Reading a minibinder interface on a homing endonuclease

A serine leads into a short loop at this target's binding site, followed by two alanines, another serine and a lysine. The target is a LAGLIDADG homing endonuclease domain-containing protein from Pezizomycotina, and the binder is a helical miniprotein of 67 residues. All structures and binding effects here are computed estimates, untested by experiment.

Target sequence: MEKPTVLVSEIPDSNWLVGFVEAEGCFFISIYKSAASKLGYGVRLELIITQHTRDHQLIKILNKHLGCGYITTYKDKTWLQLTVAKFSDIYNIIIPLFNKFSLQGTKNLDFLDFVKAAELMKMKLHLTGEGLEKIRIIKAGMNRGR

Starting binder: MTEEEEKLVEAFYQEVKEFIKYNPDENPLDFLEELGPYEDFKDVDFSNEEEAKKRILEYAKKKKAEQ

This is the structural model for those sequences.
Amino acid sequence: MEKPTVLVSEIPDSNWLVGFVEAEGCFFISIYKSAASKLGYGVRLELIITQHTRDHQLIKILNKHLGCGYITTYKDKTWLQLTVAKFSDIYNIIIPLFNKFSLQGTKNLDFLDFVKAAELMKMKLHLTGEGLEKIRIIKAGMNRGR
Amino acid sequence: MTEEEEKLVEAFYQEVKEFIKYNPDENPLDFLEELGPYEDFKDVDFSNEEEAKKRILEYAKKKKAEQ
């Protein structure tokens, strides 16, 4: 997969960031078993950007530009990840960014489904059986229909 | 306390403890609000293991009775 060419110290603008996420980012919906959850399941939304370890400075710049998320390095791996998973950051930073600067292709379709899940969670509908089932259907469409 | 209740109480408490350990700057009540049982725990100090587990047991019994 081709990467944008950017000097380590600079990201030109938000359009470059969007192009970078188009190339390297993934939107995930996770439904996990939880003893503390009223329904027995929680929902977690994530944006994950994976990069080769040699591009560590680039991913630090991305993190600073986004203003949210955390960088994870893995022992014995040649890649590292920037993860945004805090719901308030997803809803208030990530979603508005990609509404303003649209992704392309299948990544945009994944983003739109991700937004549908986020809106259900904002309304606390994931705490109902019906809402959780809607999120399961959305998640299944992301994995299968593209 | 039944075996099923003991398992639930321990799993619940460990889930909250894990959240606190890895999210020291966040309010654990916001975490519980996202999972649903905020009202049952809004006055609970999760650093007090004995009290927290007592309240989790009460919640588990209430939830079972509503089935």

Each step makes one swap in the binder and compares the result with the baseline, the best design so far.

Q: Is E15D predicted to bind better than the baseline, worse, or the same?

A: Worse. Binder E15, in the first helix, packs against target S34 and hydrogen-bonds to it and to the backbone of A35 and A36. The variant has no reliable pose. Aspartate keeps the charge but is one carbon shorter, so it probably cannot reach all three partners.

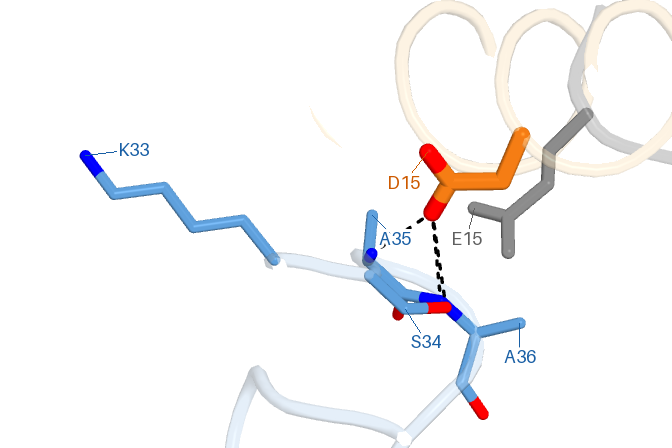
E15D beside target K33, S34, A35 and A36, with the old side chain gray, the new one orange and target residues blue. Only one of the repeated predictions is pictured each time, with dashes for its possible hydrogen bonds; some don't hold up in repeat predictions, and the text doesn't count them.

Q: Say whether L35F raises predicted binding.

A: It doesn't; it lowers it. Binder L35, in the second helix, rests on target A36 and S37 and shares a backbone hydrogen bond with K38. With phenylalanine, the binder's placement becomes uncertain. The rigid ring may fit poorly where leucine lies against the loop.

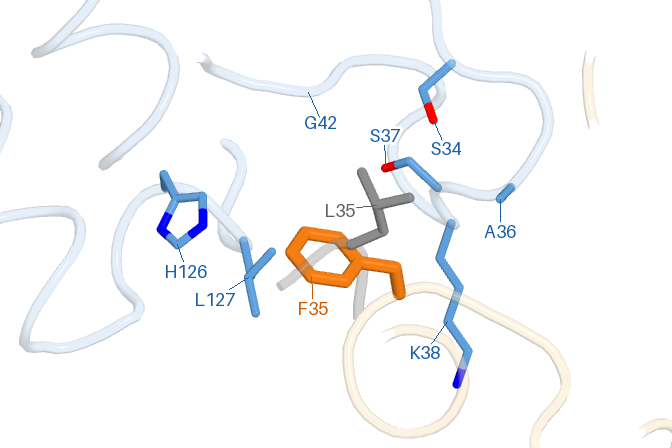
L35F near target A36, S37, K38 and L127.

Q: Classify E34L as affinity-enhancing, affinity-reducing or neutral in the model.

A: Strongly affinity-reducing. Binder E34, in the second helix, hydrogen-bonds through its backbone to target H126, and the variant finds no dependable pose. Leucine has the same backbone atoms, so that contact alone does not explain the drop.

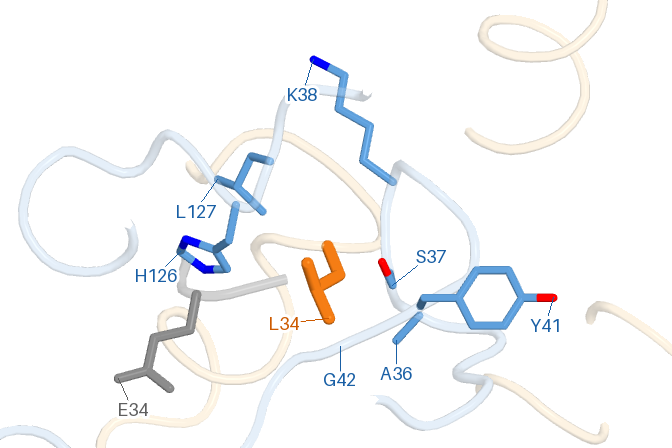
E34L overlaid on the baseline pose, near target K38, H126 and L127.

Q: Should E15R be better, worse or the same for predicted binding?

A: Far worse, with no trustworthy pose. Binder E15 presumably accepts hydrogen bonds from the target's S34 hydroxyl and the backbone NH groups of A35 and A36. Arginine is a larger, positive donor and cannot fill that role.

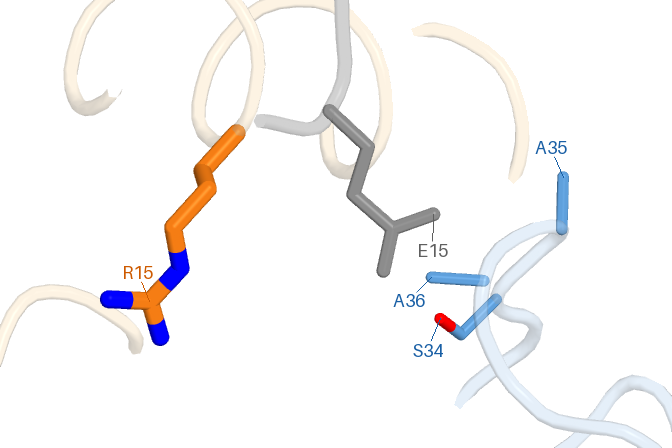
E15R beside target S34, A35 and A36.

Q: Say whether E15L is expected to strengthen binding.

A: It isn't; predicted binding falls sharply, and the pose is unresolved. Leucine offers bulk for packing against target S34 but no polar side-chain atoms. This suggests that packing cannot replace the glutamate's hydrogen bonds.

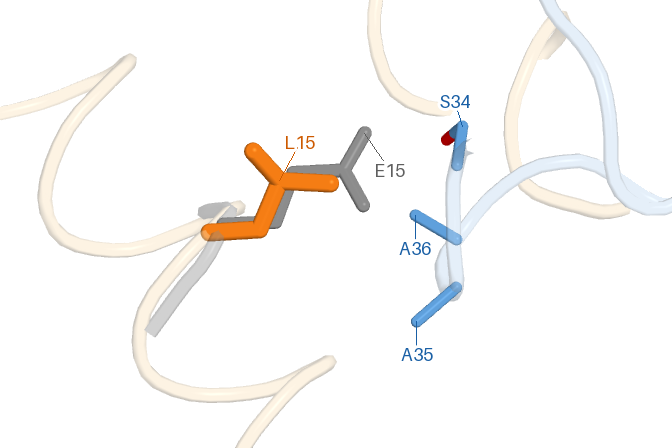
E15L overlaid on the baseline pose, beside target S34, A35 and A36.

Q: Is E33R modelled as affinity-enhancing, affinity-reducing or neutral?

A: Affinity-reducing. Binder E33, in the second helix, only grazes target K124 and L127, yet the variant cannot be placed with confidence. Reversing the charge near a lysine may turn a weak attraction into repulsion.

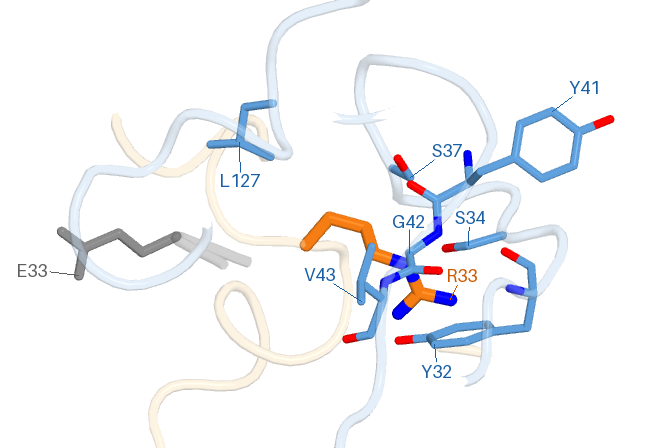
E33R overlaid on the baseline pose, near target Y32, V43 and L127.

Q: Does E15A leave predicted binding better, worse or unchanged?

A: Much worse, and no clear pose emerges. Alanine suits a helix and is unlikely to clash, so the probable cause is the missing carboxylate and its bonds to target S34, A35 and A36.

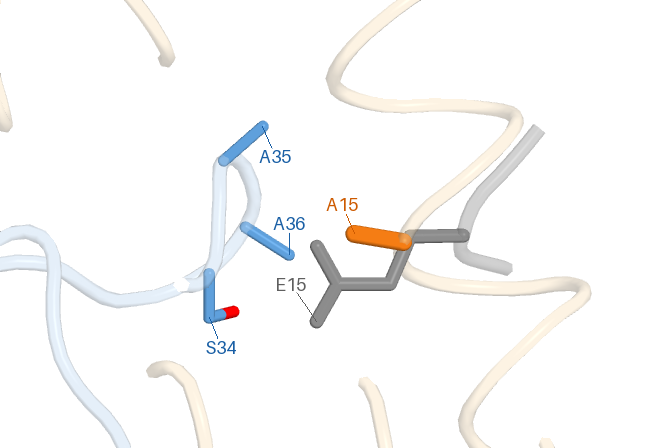
E15A overlaid on the baseline pose, beside target S34, A35 and A36.

Q: Say whether F12A improves computed binding.

A: It doesn't; it lowers it greatly. Binder F12, in the first helix, covers target A35 and A36, and without the ring the pose is uncertain. Two alanines offer little surface, so the binder probably has to supply the nonpolar bulk.

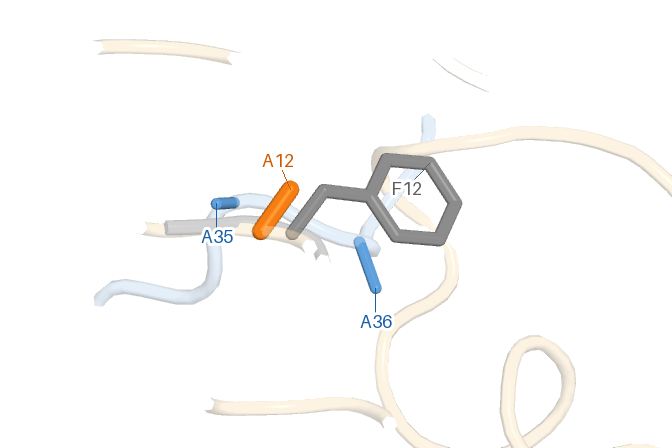
F12A overlaid on the baseline pose, beside target A35 and A36.

Q: Classify the predicted effect of D25N: affinity-enhancing, affinity-reducing or neutral.

A: Affinity-enhancing, and D25N enters the baseline. Binder position 25 lies in the loop between the first two helices. The swap removes a negative charge, but neither side chain holds a steady contact with the target here, so contacts leave the gain unexplained.

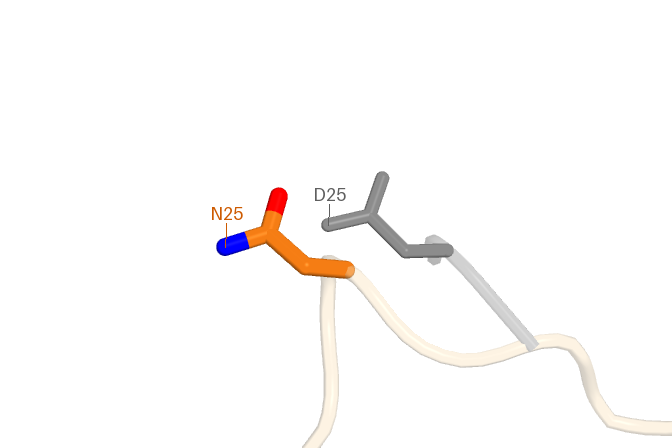
D25N, with no target residue close enough to be drawn.

Q: Is A11E expected to bind better than the baseline, worse, or the same?

A: Worse. Binder position 11, in the first helix, only brushes target A35 as either alanine or glutamate, while nearby binder L8 loses its packing on A35. The added charge finds no partner and may disturb this nonpolar patch.

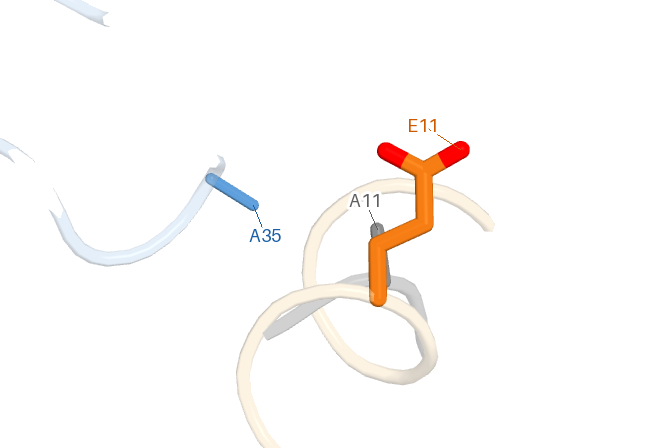
A11E beside target A35.

Q: Say whether E26A raises predicted affinity.

A: It doesn't; it lowers it. In the current baseline, binder loop residue E26 packs against target K86 and forms a salt bridge with it. The variant lacks a reliable pose, plausibly because alanine supplies neither the charge nor the reach.

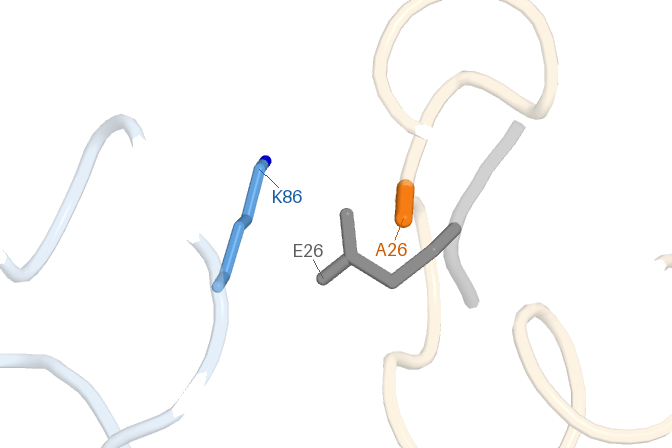
E26A near target K86.

Q: Would the model class F12Y as affinity-enhancing, affinity-reducing or neutral?

A: Strongly affinity-reducing, with no dependable pose. Tyrosine keeps the ring that covers target A35 and A36 but adds a hydroxyl, which may be crowded or buried without a partner. Taken with F12A, this suggests a need for a large, fully nonpolar side chain.

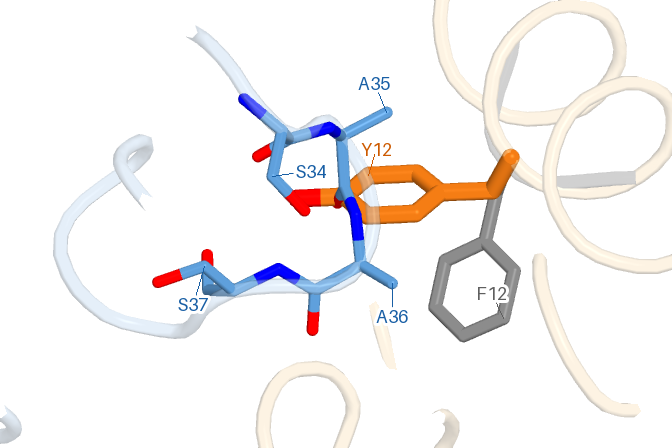
F12Y overlaid on the baseline pose, beside target S34, A35, A36 and S37.

Q: For predicted binding, is E26Q better, worse or the same?

A: Worse. Binder Q26 packs on target K86 and Y70 and hydrogen-bonds to Y70, but gives up the salt bridge. Elsewhere, binder D30 packs and pairs with target K86, binder E33 pairs with target K124, and binder L8 slips off target A35. The new contacts apparently do not offset the losses, and both swaps at position 26 point to a preference for negative charge.

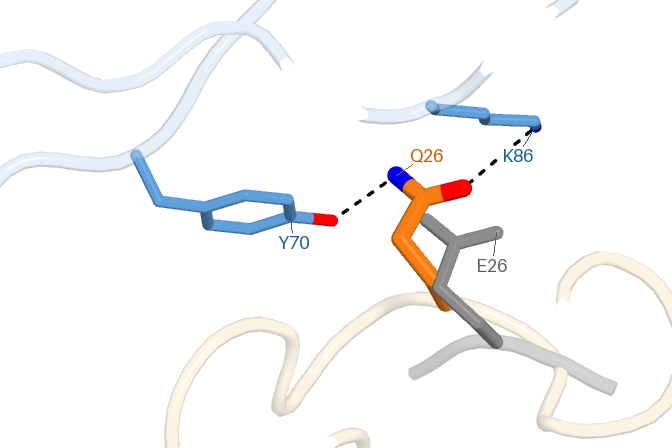
E26Q near target Y70 and K86.

Q: Say whether E15D raises predicted binding now that the baseline carries N25.

A: It doesn't; this time it lowers it steeply. Binder E15 holds the same bonds to target S34, A35 and A36 as before, and aspartate again yields no convincing pose. Length seems to matter as well as charge.

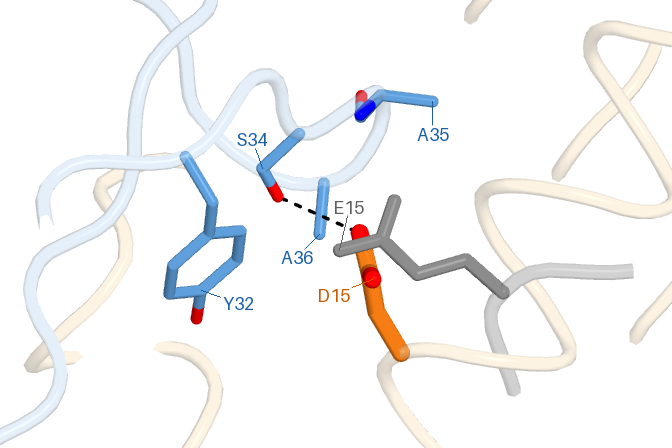
E15D beside target Y32, S34, A35 and A36.

Q: Classify G36I as predicted to enhance affinity, reduce it or be neutral.

A: It is predicted to reduce it greatly. Binder G36, in the turn after the second helix, lightly touches target K38 and L127, and the variant has no settled pose. Branched isoleucine may crowd the target or resist a backbone shape that glycine adopts easily.

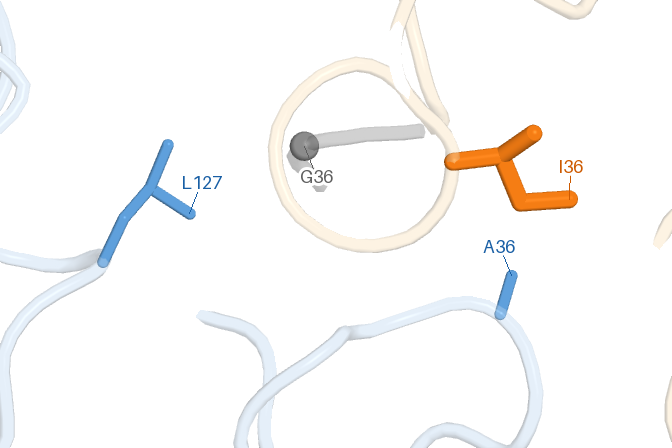
G36I overlaid on the baseline pose, near target A36 and L127.

Q: Is P37N modelled as a better binder than the baseline, a worse one, or the same?

A: Far better, and P37N joins D25N in the baseline. At the start of the binder's third helix, proline merely grazes target A36, whereas asparagine hydrogen-bonds to its backbone. Binder E34 also gains a bond to the backbone of target F87, while binder F12 loses its packing on target A35. The gain plausibly comes from giving the target's exposed backbone a polar partner, which proline's ring cannot be.

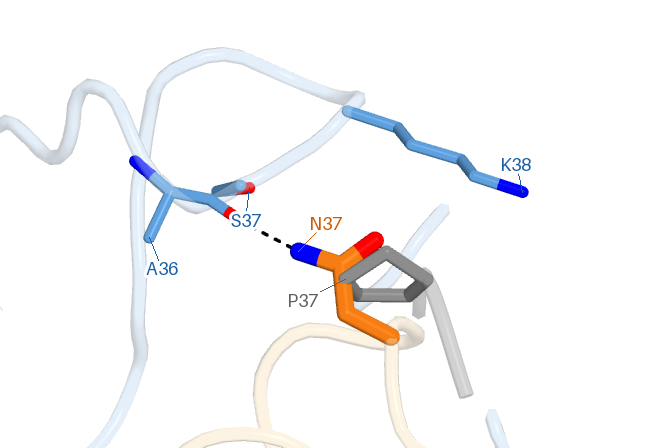
P37N beside target A36, S37 and K38.

Q: Say whether K63R increases computed binding.

A: It does, and K63R is kept. In this baseline, binder K63 in the fourth helix only skims target S37 and K38. Arginine packs on K38 and hydrogen-bonds to the backbone of A35 and S37, probably because its broad guanidinium group can serve several carbonyls at once. Binder N23 gains a hydrogen bond to target R44, and binder Y59 gains one to the backbone of target A36. Meanwhile, binder E34 loses its bond to target F87, and binder L35 stops packing on target A36 and S37.

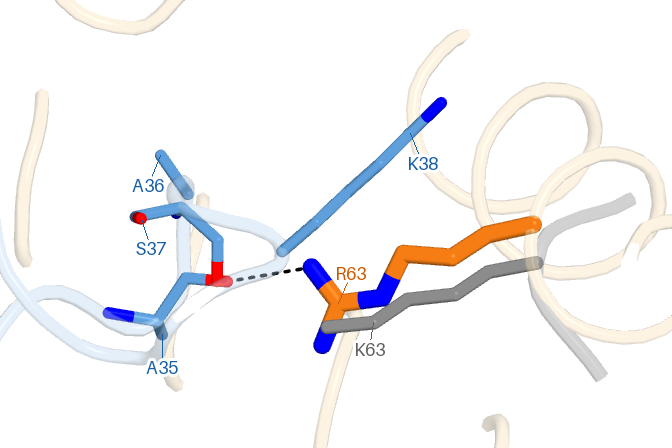
K63R beside target A35, A36, S37 and K38.

The best design overall carries D25N, P37N and K63R. It is predicted to bind far better than the starting binder, and its interface is modelled with confidence.

Final binder: MTEEEEKLVEAFYQEVKEFIKYNPNENPLDFLEELGNYEDFKDVDFSNEEEAKKRILEYAKKRKAEQ

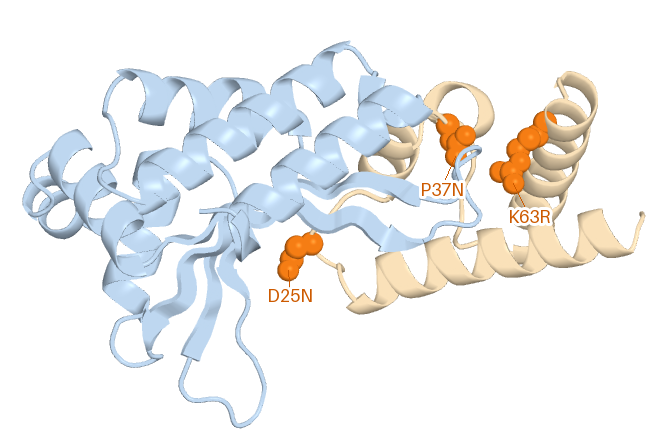
The whole final complex, with the target pale blue, the binder pale orange and side chains that differ from the start as orange spheres.

The predictions favor a binder that surrounds the target's S34 to K38 loop with hydrogen-bond partners. Glutamate at binder position 15 engages S34 and the loop backbone, and every replacement tried fares worse. Binder N37, Y59 and R63 add further bonds to that backbone, while binder E66 forms a salt bridge with target K38. Nonpolar cover comes from binder L8 on target A35, binder F12 on target A36, and binder F31 and L35 on target Y32.

Beyond that loop, the models favor glutamate at binder position 26, which in the final complex pairs with target R44 and hydrogen-bonds to Y70. Neutral N25 also packs on Y70, and binder N23 bonds to R44. Binder D30 rests on target K86, and binder E34 contacts target F87 and H126.

The predictions argue against shrinking binder F12 or adding a hydroxyl to it, removing the charge at 26, and placing glutamate at 11, arginine at 33 or leucine at 34. They also disfavor the added bulk of phenylalanine at 35 and isoleucine at 36.